Let's begin with the starting design, a 63-residue minibinder that lay with its first strand along a strand of its target, a Nudix hydrolase domain-containing protein from Bacteria candidate phyla.

Here is the target: MTNYYNDLTTDPKEELLSHVDENDIEIEGIRREECHNESIKPWHRNSHVYIVNSKGELYITRRSHTKDTSPDLLTVTTAGHIRYQEDPKESAQRELMEELCLEATIHFVKKYKVDYGFEREFIYVYFGKTDNVPKIGNEEVGAIIPMPLDNVVKGIKDGSLKLAPGAQDVIQILISENILRHEMFN

And here is the starting binder: MEGLAFLIQFRIPDKDTGKIVLITLYRDEKGNIRVYERAEDAPDGQKFIKAFKTMEEVLDFLF

Predicted structure:
């Protein structure tokens, strides 16, 4: 019985997320709780956004303890599910505004197919640059931490900085492909 | 923010009311850490609280 459930997150229970096949072809909408079924591991879509400022700092965030996956872990500027029939870039911009009150021009970088044990997803990566200062906008975000990009790269490489599983996988690939560099945010 | 470097923003419960407040820390040009606070429902209403020389003093003040 869920008749009196009044807590809305940015991803309410009736919201349908993008369920895709193994080739990233959209099949149907599914509920968030079904996306995270560890027995079935349905392919779904996620967006990861990296935002830097003119001082070369990447905004790292800490996920709230209220998140259903990877609570309290560090992640990229935003990381969120793409809704059924939602444009991936529009999804990324919505998350920036809802979670961080942040307007920024972003551009598509790459898409990755990732399987990290308890989820399978296609991750659409966006980069952006702005001197607008982010502010925690809702209960999804526990903290905002500007980190010099060089320190992020070094910390990922030497293991002193670790991110939530999907974000960790992708940032390691971006570093290994020499994509996570200041000039790539323009 | 004239001469202030943004260090971190995070949530804590207010010791007096129990309501969640947002703390923002900046470092000023003298190296002091400035503590600002805003209510969760007032995104533009941050107010300066106090400055400290060290992060240890900030943590003792907040926690």
């Amino acid at each position: 019985m869920t008749n009196y459930y009044n807590d809305l997150t940015t991803d309410p229970k009736e919201e349908l997320l993008s369920h895709v096949d193994e080739n990233d072809i959209e099949i149907e909408g599914i509920r968030r709780e079904e996306c995270h079924n560890e027995s079935i591991k349905p392919w779904h879509r996620n967006s990861h956004v990296y935002i830097v400022n003119s001082k070369g700092e990447l905004y790292i965030t800490r996920r709230s303890h209220t998140k259903d996956t990877s609570p309290d872990l560090l992640t990229v500027t935003t990381a969120g599910h793409i809704r059924y029939q939602e444009d991936p870039k529009e999804s990324a911009q919505r998350e920036l505004m809802e979670e961080l009150c942040l307007e920024a021009t972003i551009h598509f970088v790459k898409k990755y197919k990732v399987d990290y044990g308890f989820e399978r997803e296609f991750i659409y990566v966006y980069f952006g640059k702005t001197d607008n200062v982010p502010k925690i906008g809702n209960e999804e975000v526990g903290a905002i931490i500007p980190m010099p990009l060089d320190n992020v790269v070094k910390g990922i490489k030497d293991g002193s900085l670790k991110l939530a599983p999907g974000a960790q996988d992708v940032i390691q690939i971006l570093i290994s492909e020499n994509i996570l560099r200041h000039e790539m945010f323009n | 923010m004239e001469g202030l470097a943004f260090l971190i923003q995070f949530r804590i419960p207010d010791k007096d009311t129990g309501k969640i407040v947002l703390i923002t820390l900046y470092r000023d040009e003298k190296g002091n850490i400035r503590v600002y606070e805003r209510a969760e429902d007032a995104p533009d209403g941050q107010k300066f609280i106090k400055a400290f020389k060290t992060m240890e003093e900030v943590l003792d003040f907040l926690f």

Every structure and binding outcome I'll describe was computed, with no measured affinity behind it.

Binder Q9 paired backbone to backbone with target I144, and also packed on target I136 and hydrogen-bonded to its backbone. Along the same binder strand, F6 rested against target Y59, V133, I144 and P146, I8 against target I145, and F10 against target A143, while R11 hydrogen-bonded to the target backbone at N138 and V141. From elsewhere in the binder, L22 packed on target I136, R38 hydrogen-bonded to that residue's backbone, and D44 formed a salt bridge with target K135.

The first change to the binder was L7M, and this form was predicted to perform far worse than the start. Binder L7 had only grazed target I145 and P146, and with methionine there was no reliable placement on the target. Such light contacts did not explain so large a loss.

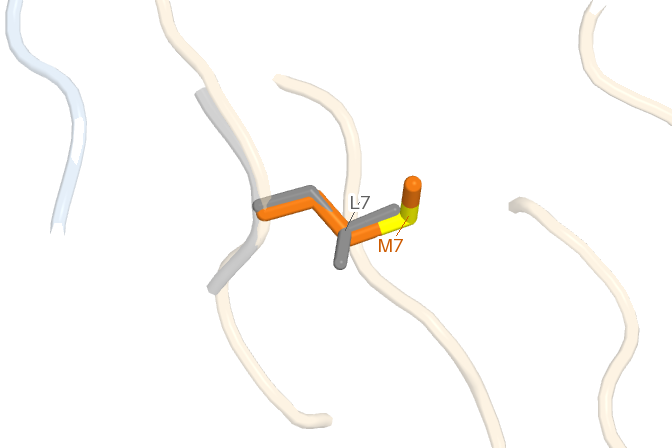
L7M is laid onto the starting pose, old side chain gray and new one orange, with no target residue (blue in other close-ups) near enough to draw. These views use one predicted model apiece and draw its polar contacts as dashes; the description keeps to bonds found in a majority of the models.

The next variant combined Q9R and R11S, and its modelled binding fell far short of the start. Both binder residues had hydrogen-bonded to the backbone of a target loop, and the variant had no dependable pose. Arginine may have been too long and serine too short to keep those bonds, but I can't separate their effects.

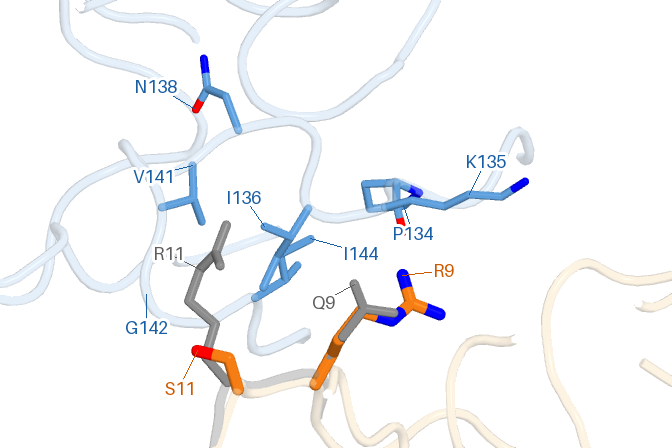
Q9R and R11S are overlaid on the starting pose, near target I136, N138, V141 and I144.

When Q9E was introduced alone, the computed verdict was a large impairment, and the binder's position became uncertain. Glutamate is about the size of glutamine, but it carries a negative charge and lacks the amide's hydrogen-bond donor. I'd infer that it made a poor partner for the backbone of target I136.

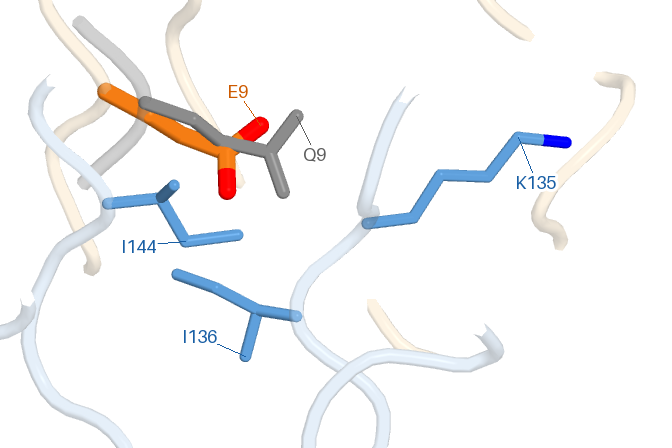
Q9E is shown on the starting pose with target K135, I136 and I144.

Following A5P and Q9R together, the binder was expected to hold the target less tightly than the start. Binder A5 had only brushed target K55, whereas Q9 was central, and no clear arrangement emerged without them. Proline may have disturbed the strand, or arginine may have fitted poorly beside target I136.

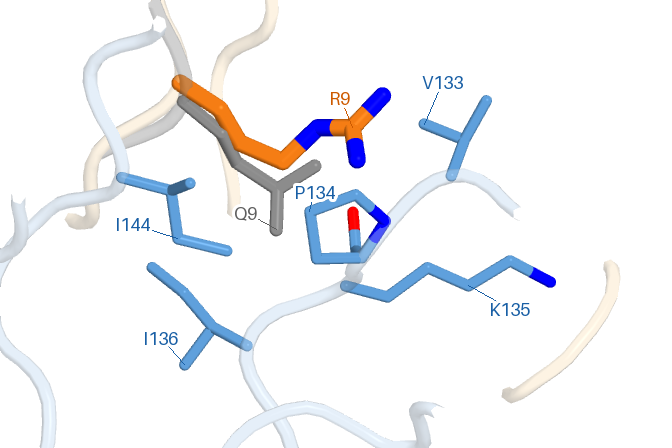
Q9R from this pair is laid onto the starting pose, by target V133, P134, K135, I136 and I144.

Then came A5R with L7P, a form predicted to perform far worse than the start. Neither original residue had touched the target much, yet the variant could not be placed with confidence. Proline lacks a backbone NH and suits strands poorly, so it plausibly distorted the stretch between binder F6 and I8, though the arginine could also have contributed.

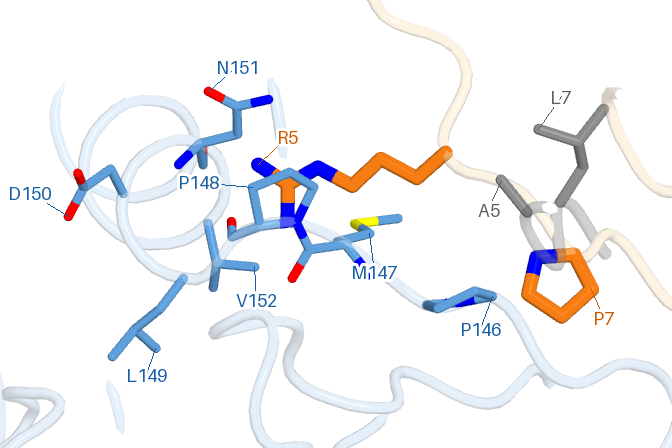
A5R and L7P are superimposed on the starting pose, beside target P146 through V152.

The F6A variant underperformed the start by a wide margin in modelled binding. The binder's phenyl ring had covered the hydrophobic patch of target Y59, V133, I144 and P146, and with alanine no trustworthy pose remained. Because this change came alone, it pointed directly at position 6, where a methyl group probably left too much of that patch uncovered.

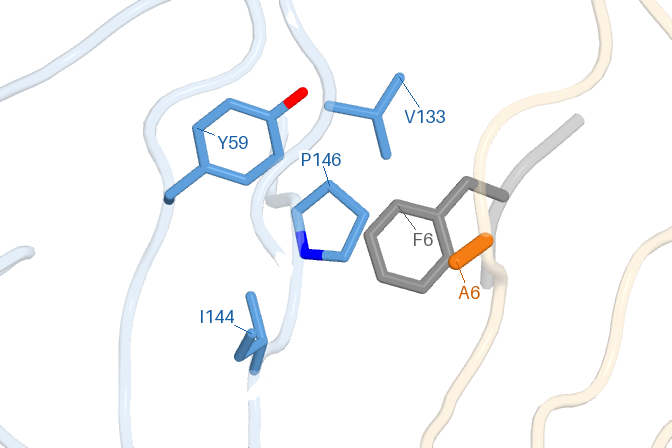
F6A appears on the starting pose with target Y59, V133, I144 and P146.

With Q9F and F10V introduced, the prediction was for much weaker binding than the start. Binder Q9 had engaged target I136, and binder F10 had leaned on target A143, but where their replacements sat was unresolved. Phenylalanine cannot make glutamine's side-chain hydrogen bond, which seems a likely cause, although valine's shorter reach may have mattered too.

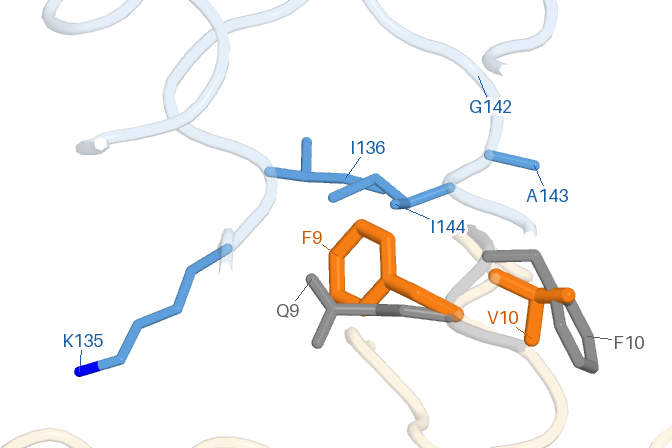
Q9F and F10V are laid onto the starting pose, near target K135, I136, G142, A143 and I144.

After F6Y and R11M, the binder was expected to bind far less tightly than the start, and it had no convincing pose. Tyrosine added a hydroxyl at the target's hydrophobic patch, and methionine removed the polar group suited to the backbone of target N138 and V141. Either could have been costly.

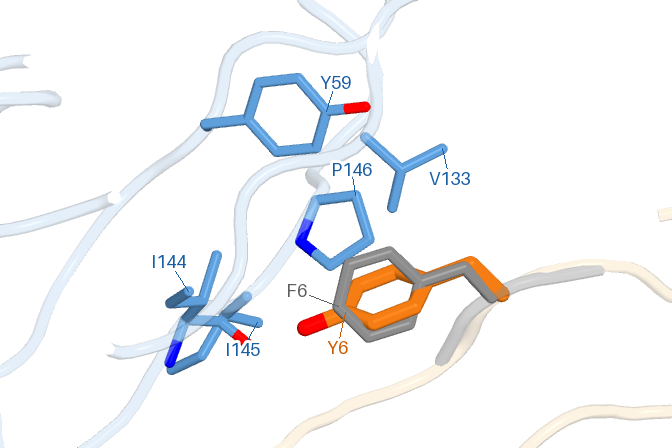
F6Y is overlaid on the starting pose among target Y59, V133, I144, I145 and P146.

In a binder loop, P43Q and D44G gave a form computed to perform far worse than the start. Binder P43 had skimmed target K135 while D44 paired with its charge, and the variant's placement was uncertain. Glycine cannot form that salt bridge, but trading away a proline and adding a glycine may also have loosened the loop.

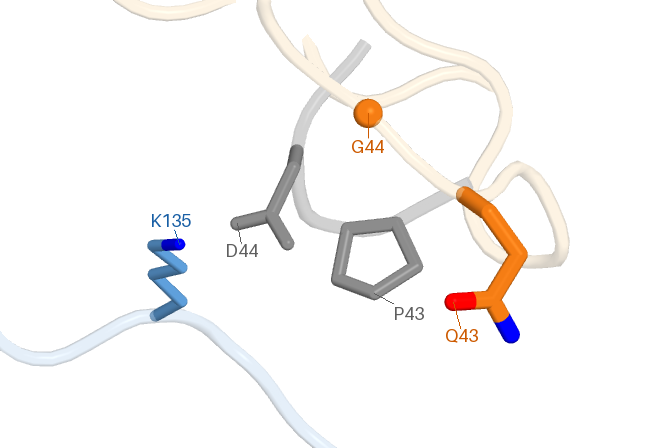
P43Q and D44G are shown on the starting pose beside target K135.

The F10L variant outperformed the start in predicted binding. Where binder F10 had packed on target A143, leucine made only glancing contact with target I136, G142 and A143. Next door, binder R11 gained packing against target E139 and G142, so perhaps the smaller side chain let its neighbour settle closer. This became the best design so far, and F10L was carried forward.

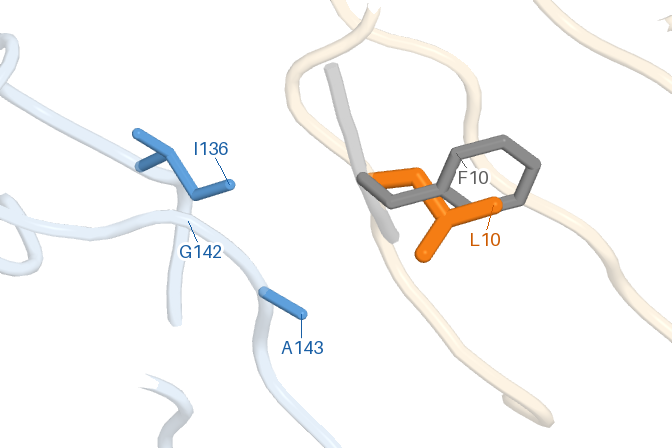
F10L is shown with target I136, G142 and A143.

When Q9I was added to that design, the computed result was a large impairment. Glutamine had both packed on target I136 and hydrogen-bonded to its backbone, and with isoleucine the binder found no reliable position. Hydrophobic bulk apparently could not stand in for the amide, and Q9 stayed.

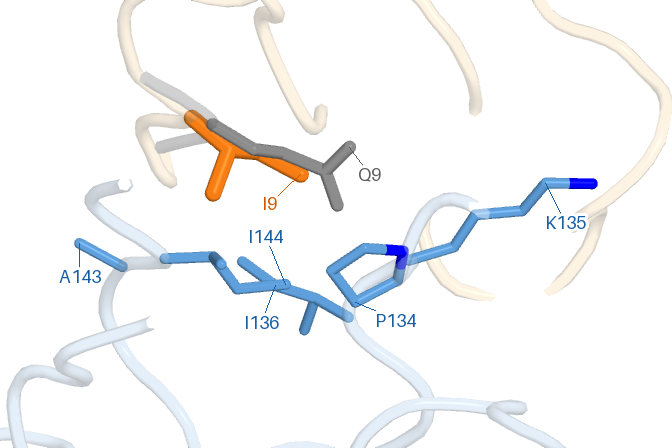
Q9I is laid onto the earlier design's pose, near target P134, K135, I136, A143 and I144.

Following R38Q and L59D, the binder was predicted to bind far more tightly than the best design so far. Binder position 38, on the third strand, gave up its hydrogen bond to target I136 and merely brushed target K135. Position 59, in the binder's helix, had no lasting target contact before or after. Elsewhere, binder I8 gained packing on target A143 and binder L22 on target K135, while binder D44 lost its salt bridge. These shifts did not clearly explain the size of the gain or which change supplied it. Both were carried forward.

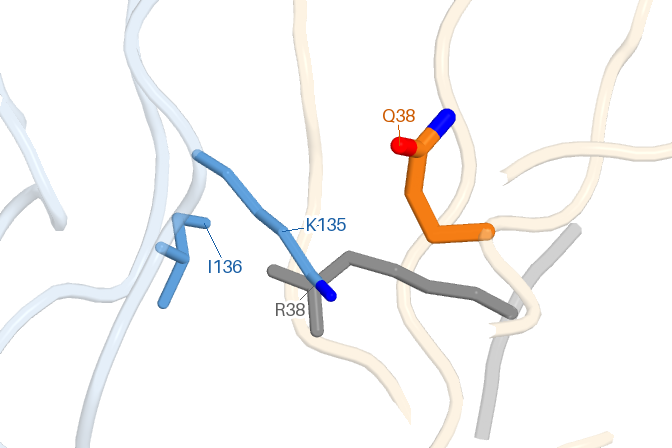
R38Q is shown beside target K135 and I136.

Next came K30E with Q38R, and this form was modelled to perform better than the best design so far. The binder's restored arginine again hydrogen-bonded to the backbone of target I136, a job that suits a long side chain rich in donors. Binder Q9 gained packing on target I144, and binder L22 lost its packing on target K135. Loop position 30 of the binder made no steady contact in either form, though I can't exclude an indirect effect. Both changes were kept.

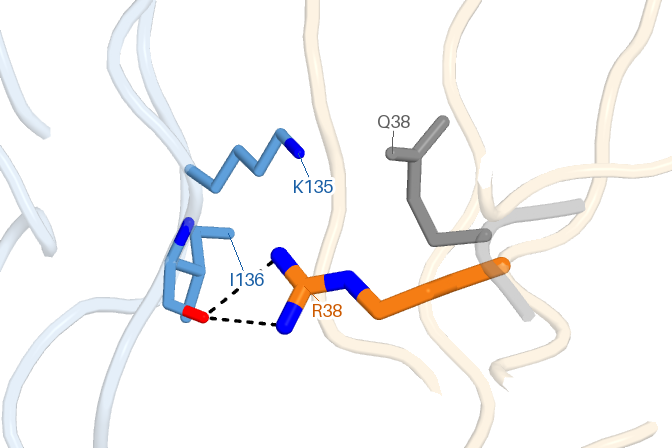
Q38R is shown beside target K135 and I136.

The variant with L7F and Q9R fell far below the best design so far in computed binding. Binder L7 had lain at the edge of target I145 and P146, and binder Q9 had fitted against target I136 and I144. With the larger replacements, the pose was uncertain. Every variant containing Q9R lost ground, which suggests a poor fit, although that change never came alone.

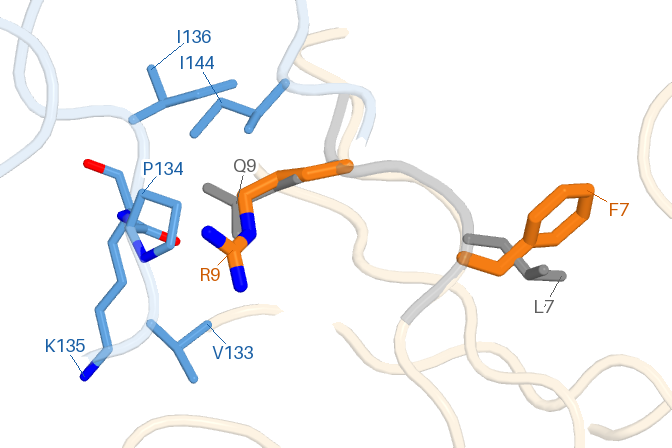
Q9R and L7F are overlaid on the earlier design's pose, with target V133, P134, K135, I136 and I144.

With A5E and L22I introduced, predicted binding was about the same as for the best design so far. Binder I22 packed on target I136 as leucine had. Binder position 5 went from brushing target K55 to placing a negative charge near target E57, while binder D44 regained its salt bridge with target K135. These effects may have cancelled, or each may have been small. Neither change was kept.

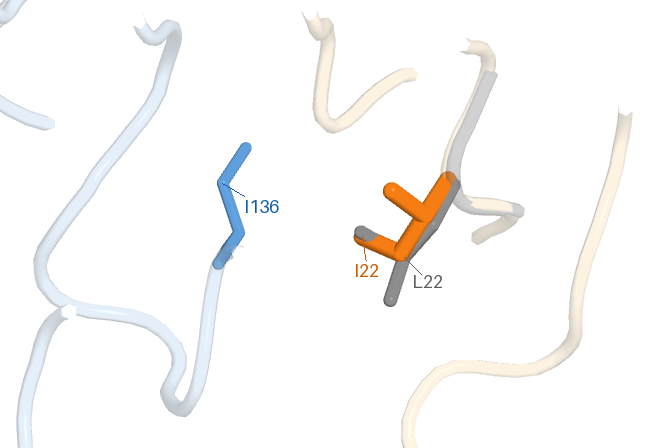
L22I is shown against target I136.

So the best design overall carried F10L, K30E and L59D, with arginine back at position 38. It had a confidently modelled interface and was predicted to bind far better than the start.

Here is its sequence: MEGLAFLIQLRIPDKDTGKIVLITLYRDEEGNIRVYERAEDAPDGQKFIKAFKTMEEVDDFLF

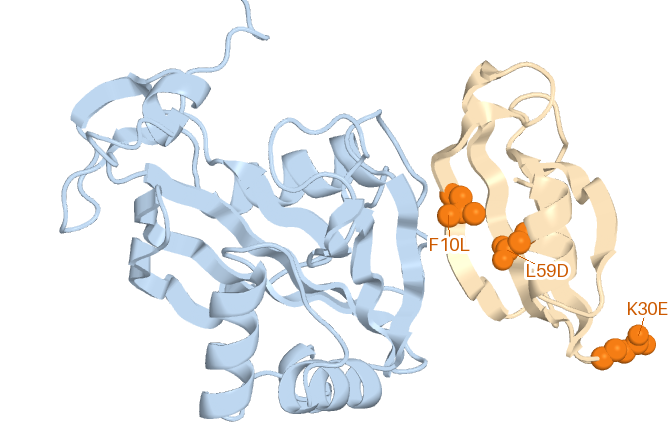
The whole final complex has the target in pale blue and the binder in pale orange, with side chains that differ from the start as orange spheres.

What did this target want from a binder? The predictions favored a strand paired with the target backbone at G142 and I144. On that binder strand, they favored phenylalanine at 6 for the hydrophobic patch and glutamine at 9 for the backbone of target I136, with leucine preferred over phenylalanine at 10. Binder I8, never varied, supplied hydrophobic packing on target I145, and the long side chain of binder R11, never varied alone, lay against target I136, E139 and G142. An aliphatic residue at binder 22 and arginine at binder 38 completed the hold on target I136, though a design with glutamine at 38 also fared well. The acidic residues at binder 30 and 59 accompanied gains that direct contacts did not explain.

As for what to avoid, the predictions went against shrinking binder F6 to alanine, replacing Q9 with a charged or hydrophobic residue, and putting methionine at 7. Less certainly, because those changes came in pairs, they also went against proline in the first strand, replacing R11, and altering the binder loop at 43 and 44.